Redesigning a minibinder against RNA polymerase subunit Rpo4

The starting design is a 69-residue minibinder of three helices, lying mainly with its second and third helices against DNA-directed RNA polymerase subunit Rpo4 from a Candidatus Woesearchaeota archaeon. All structures here are computed, and every verdict on binding is a prediction from the modelled interface rather than a measurement.

Target: MTTKPKIIEDHEISMVELASEIANIKKRDGELNFRAQKTEEYLSQFIMFKPKDADEIKQKILKLNIPRMKESYIIKILDLMPKSLEELRVIFQSYTITISDDNLKKILDILNEYLPQKKK

Starting binder: SKRIIREFKKVLRKVRKEAKREGEAIYYFIASEMSKYIRILELAPNNPELAERTIKQLQKLKDFFEALQ

Backbone model:
Amino acid sequence: MTTKPKIIEDHEISMVELASEIANIKKRDGELNFRAQKTEEYLSQFIMFKPKDADEIKQKILKLNIPRMKESYIIKILDLMPKSLEELRVIFQSYTITISDDNLKKILDILNEYLPQKKK
Amino acid sequence: SKRIIREFKKVLRKVRKEAKREGEAIYYFIASEMSKYIRILELAPNNPELAERTIKQLQKLKDFFEALQ
Repeated sequence: MTTKPKIIEDHEISMVELASEIANIKKRDGELNFRAQKTEEYLSQFIMFKPKDADEIKQKILKLNIPRMKESYIIKILDLMPKSLEELRVIFQSYTITISDDNLKKILDILNEYLPQKKK
Repeated sequence: SKRIIREFKKVLRKVRKEAKREGEAIYYFIASEMSKYIRILELAPNNPELAERTIKQLQKLKDFFEALQ
């Protein structure tokens, strides 16, 4: 990807999408070069959601039509897995976006729909 | 916690230098992710559990960068 050194900067590329690209390269080529292999290792440590579930969460949050909401904010939420309204508020504060408590609760409820249930 | 932020900012500067030198998208990805997490860590002095998760993410990005060296 040396021809587009900042393809992620203003584009909505998630860790999930990067993982899908790595998997596609692996399937096409039979293996990964050194850097792609390390990228795969990194991504495997963080993704708590199946790729389909991550996409569904993103779409549900976008459908809330929250002013100034960006897909990149949703991706960060998936990475950090906020557990309370207060945590979620801090994440959005990092992006200088103010979201109503009602919308924050809706986002948290959506995340909780997809979390693995705690086993005994 | 200010000391931890300073240390990750030092790593971020190294990542940005390497991204510029190499022109590789992966270093730009690491730099972008570290920048976002550092900002969250700066805003989380009263959220110790979020801060801890954010530090873990930053450490994993640092380890990832170092593995590419």

At one end, the binder's Glu22 and Glu24 form salt bridges with the target's Arg35, while its Phe29, Leu61 and Phe64 gather around the target's Tyr42. In the middle, binder Tyr37 and Ile40 rest on target Leu80. At the other end, binder Leu50 and Arg53 meet target Glu87.

Each round tests substitutions on the reference, the best design so far. Substitutions always belong to the binder, and the residues it touches belong to the target.

Q: Round 1 makes I26T+F29D+I40K. Ile26 rests on the target's Thr39, Phe29 on Met15, Leu18 and Tyr42, and Ile40 on Leu80. What happens?

A: The combination is expected to hurt badly. The binder no longer settles into a reliable position, so its new contacts cannot be read. Putting polar or charged groups against largely nonpolar surfaces probably costs water contacts without repaying them.

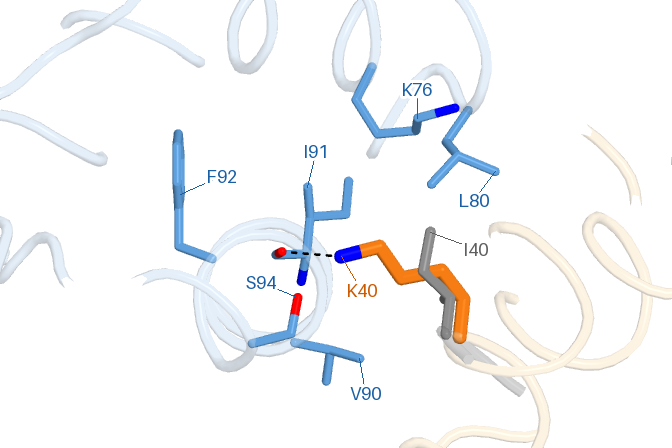
I40K near target Leu80 and Ser94, with the old side chain gray, the new one orange and target residues blue. In every panel, a dashed line is a polar contact in that particular model; the text goes by what most predictions agree on, which may be fewer bonds.

Q: Round 2 tries E22Q+I26Y+A44Y. Glu22 pairs with the target's Arg35, Ile26 lies on Thr39, and Ala44 grazes Val90. How does it fare?

A: These changes are expected to hurt. Gln22 hydrogen-bonds to Arg35, Tyr26 covers Arg35, Ala36 and Thr39, and Tyr44 reaches Val90, but binder Leu68 leaves Lys38. The added packing may not make up for the lost salt bridge.

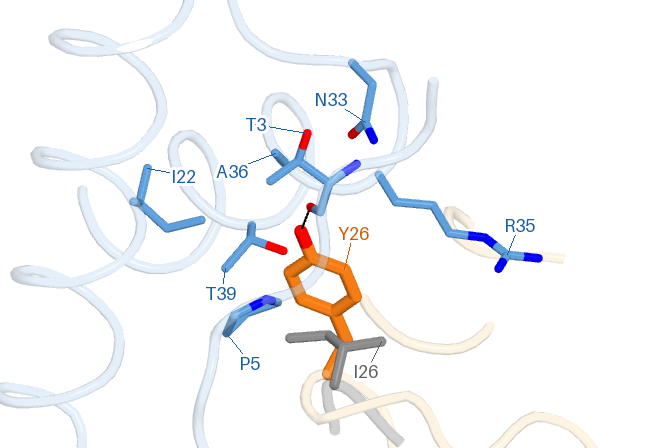
I26Y beside target Arg35, Ala36 and Thr39.

Q: Leu68 lies against the target's Arg35 and Lys38. What does L68M do in round 3?

A: Little difference is expected, and the reference stays. Met68 touches only Arg35, which suggests that another flexible, nonpolar side chain serves about equally well here.

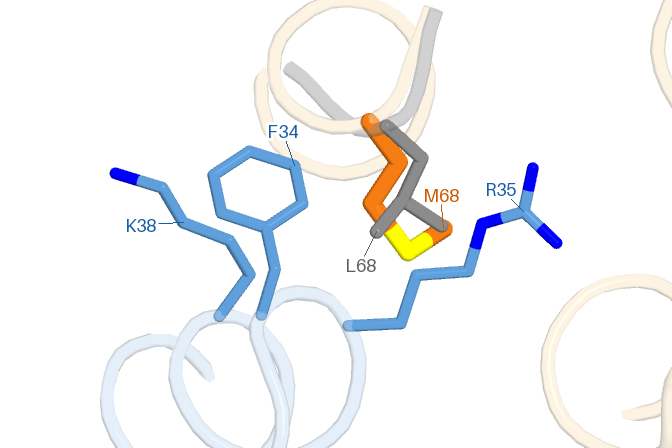
L68M near target Phe34, Arg35 and Lys38.

Q: Round 4 brings L61I+F64Q+A67I. Leu61 touches the target's Tyr42, Phe64 spans Lys38, Thr39 and Tyr42, and Ala67 meets Lys38. What follows?

A: The set is expected to hurt. Gln64 keeps only Tyr42, both isoleucines hardly reach their partners, and binder Lys60 loses Gln45. Thinner packing along this target helix is the likely cause.

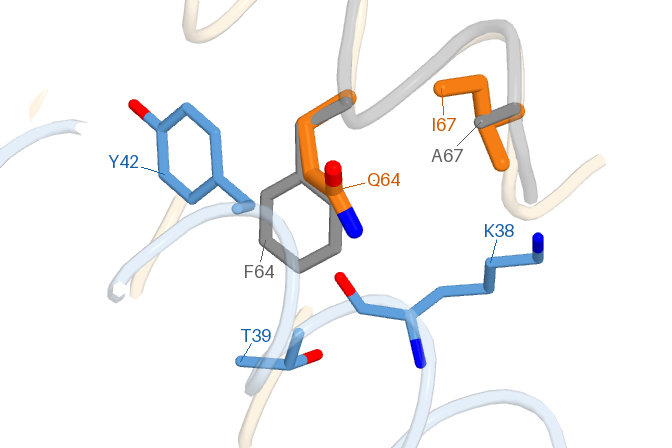
F64Q and A67I opposite target Lys38, Thr39 and Tyr42.

Q: In round 5, Glu22 bridges to the target's Arg35 and Arg39 rests on Ser94. Arg53 pairs with Glu87 and hydrogen-bonds to the Leu80 backbone, near the like-charged Lys83. What comes of E22L+R39F+R53L?

A: The trio is expected to hurt. No dependable binding arrangement emerges. Nonpolar side chains cannot form the salt bridges that may hold the two ends of the interface in place.

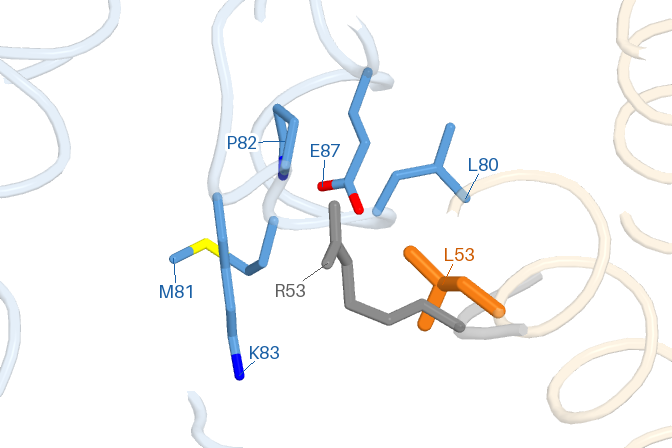
R53L near target Leu80, Lys83 and Glu87.

Q: Round 6 tests A25V+A44I+Q57W. Ala25 has no lasting contact, Ala44 skims the target's Val90, and Gln57 lies on Phe46. Does the prediction move?

A: Binding is expected to stay about level, so nothing is kept. Val25 finds Ile13, Trp57 rests on Leu80, and Ile44 has no regular partner. Binder Ile40 gains Ser94 while binder Leu43 loses Gln93 and Ser94, so gains and losses may cancel.

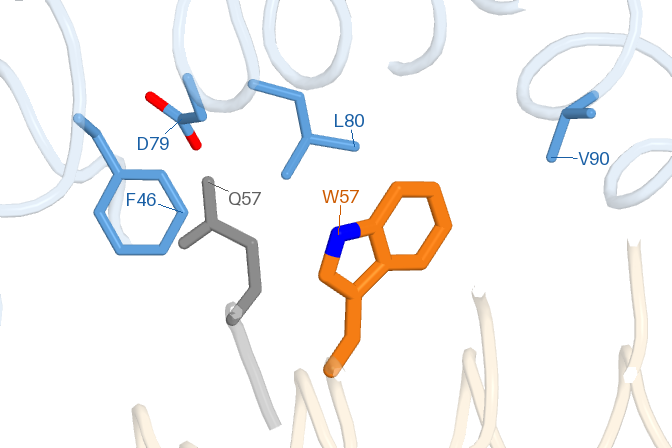
Q57W near target Phe46, Asp79 and Leu80.

Q: Lys36 leans on the target's Tyr95. What is the effect of K36Q in round 7?

A: It is expected to help, and becomes the reference. Gln36 sits against Lys76 and Tyr95 and hydrogen-bonds to both the side chain and backbone of Ser94. A neutral amide can donate and accept hydrogen bonds, and it probably also avoids repulsion from Lys76. Elsewhere, binder Arg53 gains packing on Lys83 and Ala67 eases off Lys38.

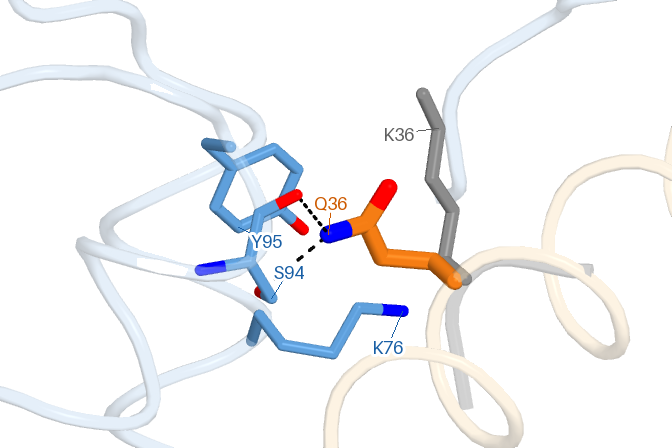
K36Q among target Lys76, Ser94 and Tyr95.

Q: Round 8 applies R21V+L43D+A67V. Arg21 has no regular partner, Leu43 covers the target's Gln93 and Ser94, and Ala67 brushes Phe34 and Lys38. What results?

A: Together they are expected to hurt. Val21 stays clear of the target and Val67 meets Lys38, but Asp43 only skims Val90, Gln93 and Ser94. Binder Gln36 trades its bond to the Ser94 side chain for one to Tyr95. A short, charged aspartate may cover this patch poorly.

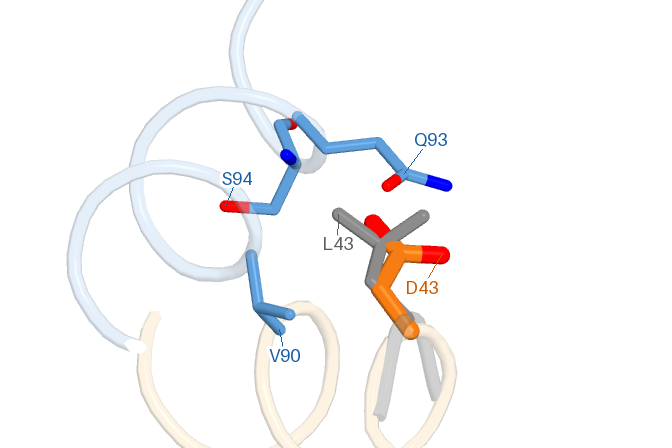
L43D facing target Val90, Gln93 and Ser94.

Q: Round 9 introduces I26V+Q57H+K60R. In the current reference, Ile26 touches the target's Leu18 and Thr39, Gln57 grazes Asp79 and Leu80, and Lys60 grazes Tyr42 and Gln45. How do they do?

A: They are expected to help, and all three are carried forward. His57 lies against Phe46 and Asp79 and hydrogen-bonds to the Asp79 backbone. Arg60 settles on Phe46, while Val26 only brushes Arg35 and Thr39. The flat histidine and arginine groups may suit the aromatic Phe46, though no substitution can be credited alone.

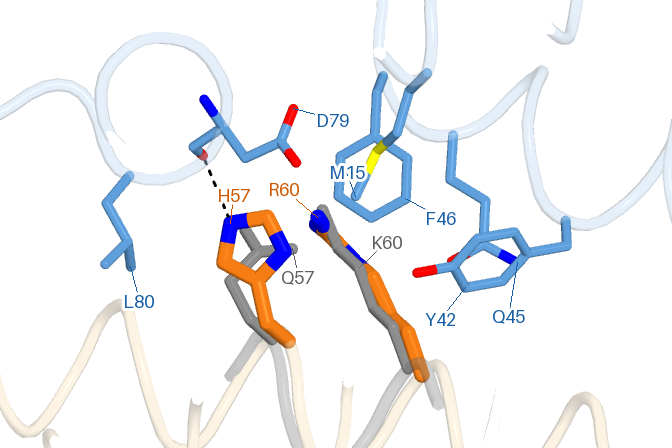
Q57H and K60R near target Phe46 and Asp79.

Q: Round 10 makes S32K+Q36Y+A67F. Ser32 touches the target's Asp10, Gln36 bonds to Ser94 beside Lys76 and Tyr95, and Ala67 skims Phe34 and Lys38. What is the verdict?

A: This group is expected to hurt severely. Lys32 meets Glu12, Phe67 covers Phe34 and Lys38, and Tyr36 touches Lys76, Leu80 and Tyr95 without bonding to Ser94. Binder Glu22 loses its salt bridge, and Tyr37 and Ile40 leave Lys76. The extra bulk seems to displace useful interactions.

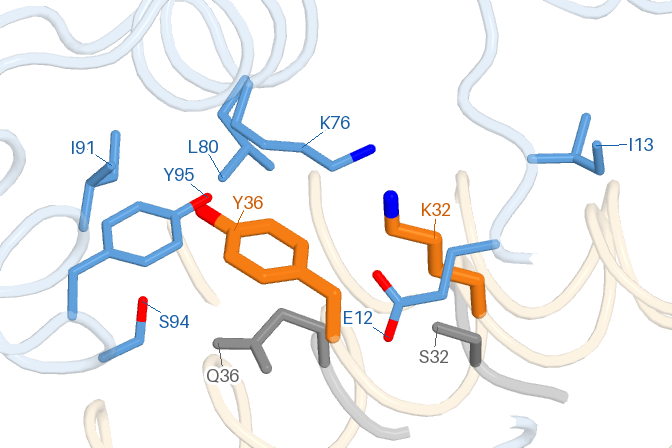
Q36Y and S32K near target Glu12, Lys76, Ser94 and Tyr95.

Q: For round 11, Tyr37 rests on the target's Lys76 and Leu80, Leu50 on Leu80, Glu87, Val90 and Ile91, and Arg60 on Phe46. What about Y37F+L50F+R60Y?

A: The changes are expected to hurt. Tyr60 spreads over Tyr42, Gln45 and Phe46, and binder His57 gains a bond to Tyr42. However, Phe37 keeps only Leu80, Phe50 keeps only Glu87 and Val90, and binder Arg53 loses its bond to the Leu80 backbone. A rigid ring at 50 may fit less closely than leucine.

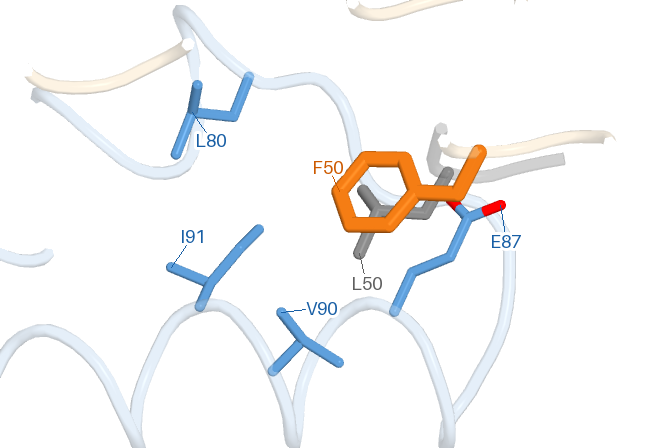
L50F near target Leu80, Glu87, Val90 and Ile91.

Q: Round 12 tries R60K+F64L+L68K. Arg60 lies on the target's Phe46, Phe64 on Lys38, Thr39 and Tyr42, and Leu68 on Arg35 and Lys38. Which way does it go?

A: It is expected to hurt. Lys60 touches Tyr42 and Phe46. Leu64 gains a backbone hydrogen bond with Arg35 but leaves Tyr42, and Lys68 merely grazes Phe34. Binder Glu22 and Glu24 both lose Arg35, perhaps because a new positive charge unsettles this already positive region.

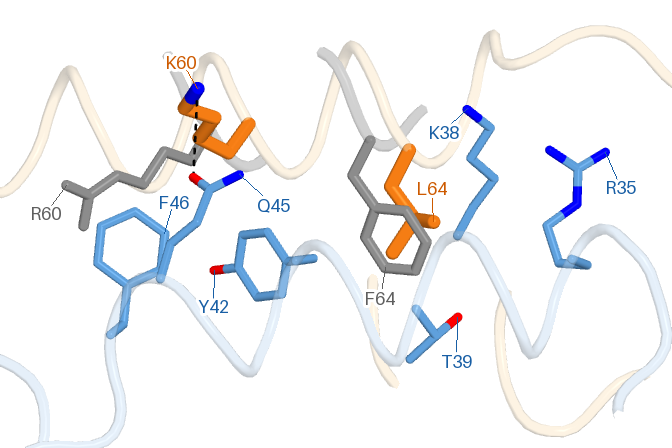
F64L and R60K along target Lys38, Thr39, Tyr42 and Phe46.

Q: Round 13 combines E22D+S32I+F64L. Glu22 pairs with the target's Arg35, Ser32 touches Asp10, and Phe64 spans Lys38, Thr39 and Tyr42. What happens?

A: This too is expected to hurt. Asp22 preserves the salt bridge, but Ile32 only brushes His11, and Leu64 holds Lys38 and Tyr42 without Thr39. Leucine again covers less than phenylalanine, a plausible but not isolated cause.

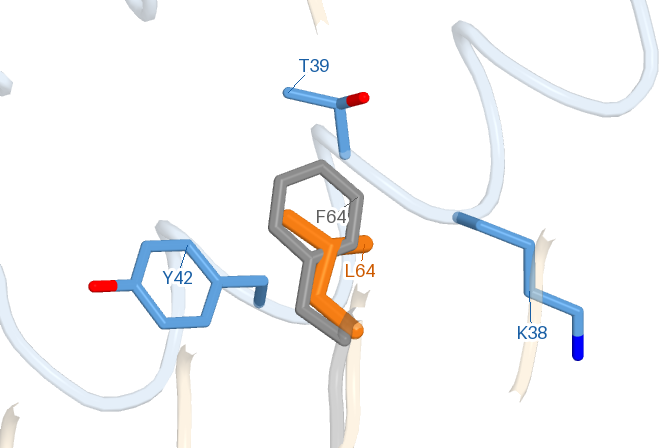
F64L opposite target Lys38, Thr39 and Tyr42.

Q: Round 14 tests R39H+E49Q+R53L. Arg39 bonds to the target's Ser94 backbone, Glu49 sits near the like-charged Glu87, and Arg53 links Glu87 to the Leu80 backbone beside Lys83. How does it fare?

A: The set is expected to hurt a great deal. His39 keeps the backbone bond and Gln49 grazes Glu87, but Leu53 simply rests on Leu80. Binder Gln36 also loses the Ser94 side chain. Losing the polar links at 53 probably outweighs any relief from repulsion.

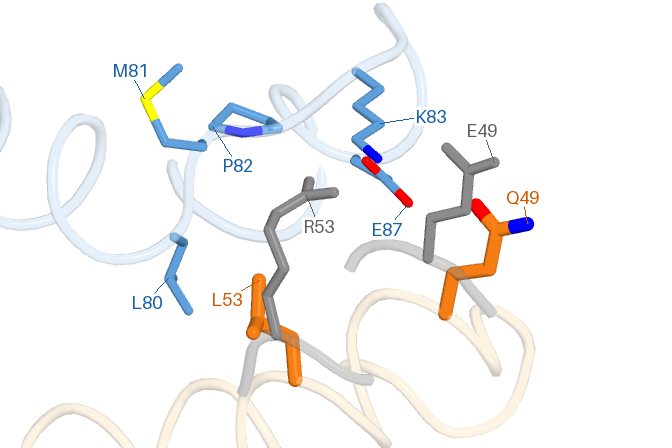
R53L and E49Q near target Leu80, Lys83 and Glu87.

Q: In round 15, Tyr37 covers the target's Lys76 and Leu80, Arg53 bonds to Glu87 and the Leu80 backbone, and Phe64 lies on Lys38, Thr39 and Tyr42. What does Y37E+R53K+F64W do?

A: It is expected to hurt. Glu37 forms a salt bridge with Lys76, Lys53 keeps Glu87 and bonds to the Met81 backbone, and Trp64 reaches Leu18, Thr39, Tyr42, Leu43 and Phe46. Yet binder positions 37 and 40 leave Leu80, and Leu61 leaves Tyr42. The new contacts may be worth less than the packing they replace.

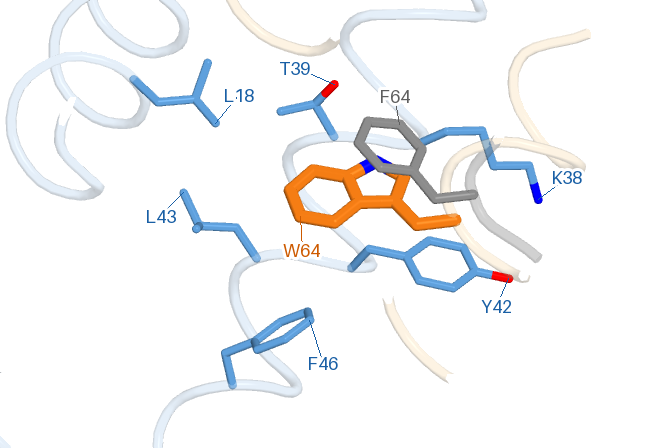
F64W among target Leu18, Thr39, Tyr42, Leu43 and Phe46.

Q: The binder's Asn46 sits in a loop with no lasting target contact. What does N46G bring in round 16?

A: No real change is expected, and it is not kept. Gly46 also stays away from the target, so this side chain probably matters little to the interface.

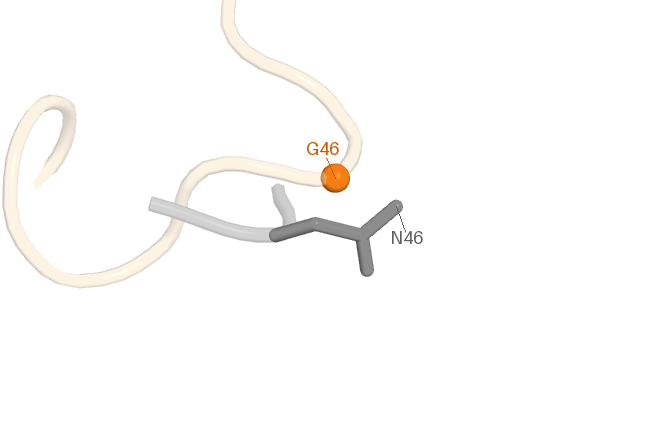
N46G, with no target residue close enough to be drawn.

Q: Round 17 makes F29Y+Q36A+Y37W. Phe29 touches the target's Leu18 and Tyr42, Gln36 bonds to Ser94 beside Lys76 and Tyr95, and Tyr37 covers Lys76 and Leu80. What follows?

A: These substitutions are expected to hurt heavily. Tyr29 keeps the same partners and Trp37 adds Asp79, but binder Ile40 loses Leu80. Ala36 hardly reaches Lys76 or Tyr95 and has no side chain capable of bonding to Ser94, which likely contributes.

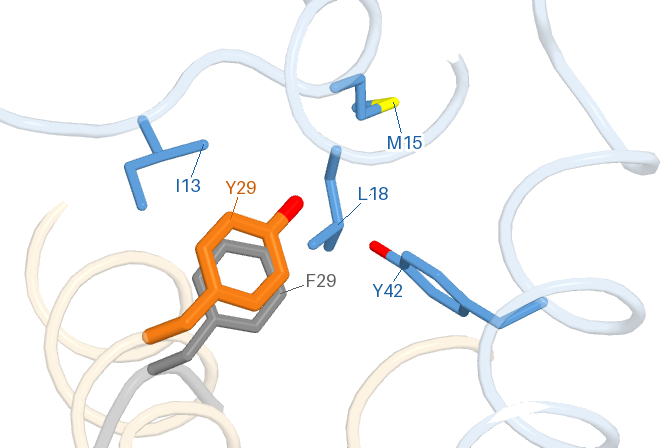
F29Y near target Ile13, Met15, Leu18 and Tyr42.

Q: Round 18 applies E18A+Y27F+E49G. Glu18 has no regular partner, Tyr27 skims the target's Arg35, and Glu49 lies near the like-charged Glu87. What results?

A: The combination is expected to help, and is the new reference. Ala18 remains out of contact, Phe27 settles on Arg35, and Gly49 barely meets Glu87. The backbones of binder Leu50 and Leu68 gain hydrogen bonds with Glu87 and Arg35, respectively. Less repulsion and closer packing may both contribute, although removing the charge at 49 did not suffice in round 14.

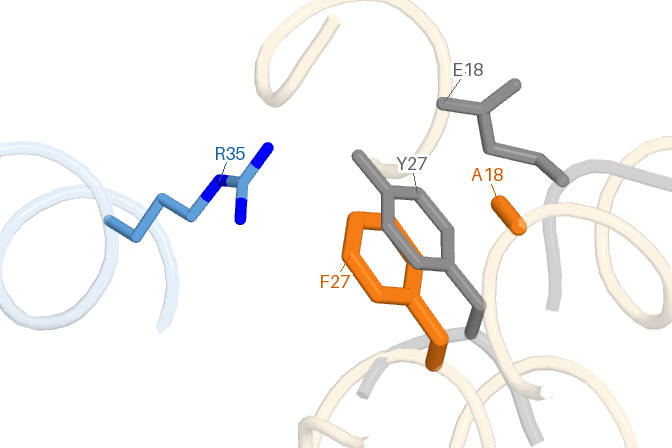
Y27F and E18A, with target Arg35.

Q: Glu33 forms a salt bridge with the target's Lys76 but lies near the like-charged Asp79. What does E33S do in round 19?

A: On its own, it is expected to hurt greatly. Ser33 still hydrogen-bonds to Lys76, but binder Ile40 loses Lys76 and Leu80, and Arg53 loses its packing on Leu80. The salt bridge appears to steady the centre of the interface, outweighing any repulsion from Asp79.

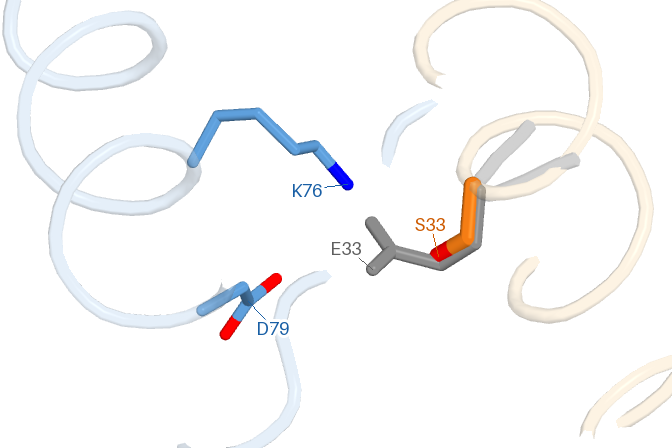
E33S near target Lys76 and Asp79.

The best design overall comes from round 18 and carries E18A+I26V+Y27F+K36Q+E49G+Q57H+K60R. Its interface is modelled with confidence, and it is predicted to bind far better than the start.

Final binder: SKRIIREFKKVLRKVRKAAKREGEAVFYFIASEMSQYIRILELAPNNPGLAERTIKHLQRLKDFFEALQ

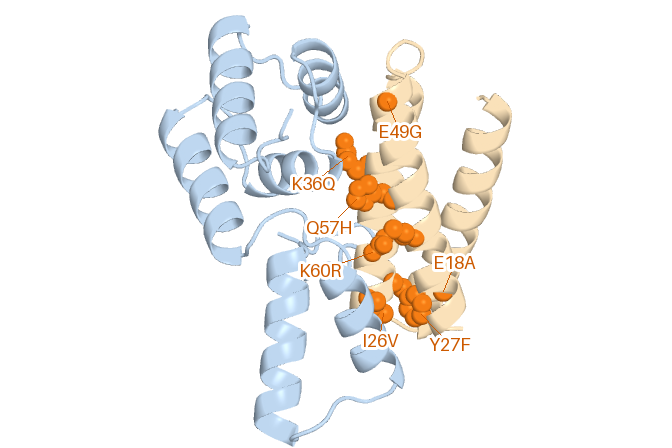
The final complex, with the target pale blue, the binder pale orange and side chains that differ from the start as orange spheres.

For this target, the predictions favor glutamate at binder position 33 to pair with the target's Lys76, and glutamine at 36 to hydrogen-bond with Ser94. Single substitutions support both choices.

The remaining preferences are inferred from grouped changes. They favor Arg53 facing the target's Glu87, and Glu22 and Glu24 facing its Arg35, with Phe27 alongside. The binder's Phe29, Leu61 and Phe64 should cover the target's Tyr42 region, its Tyr37, Ile40 and Leu50 the surface around Leu80, and its Leu43 the Gln93 and Ser94 patch. His57 appears to suit the target's Phe46 and Asp79.

The predictions argue against new charges at the binder's nonpolar contact positions, nonpolar replacements for its salt bridges, and larger rings that add contacts while displacing well-seated neighbours.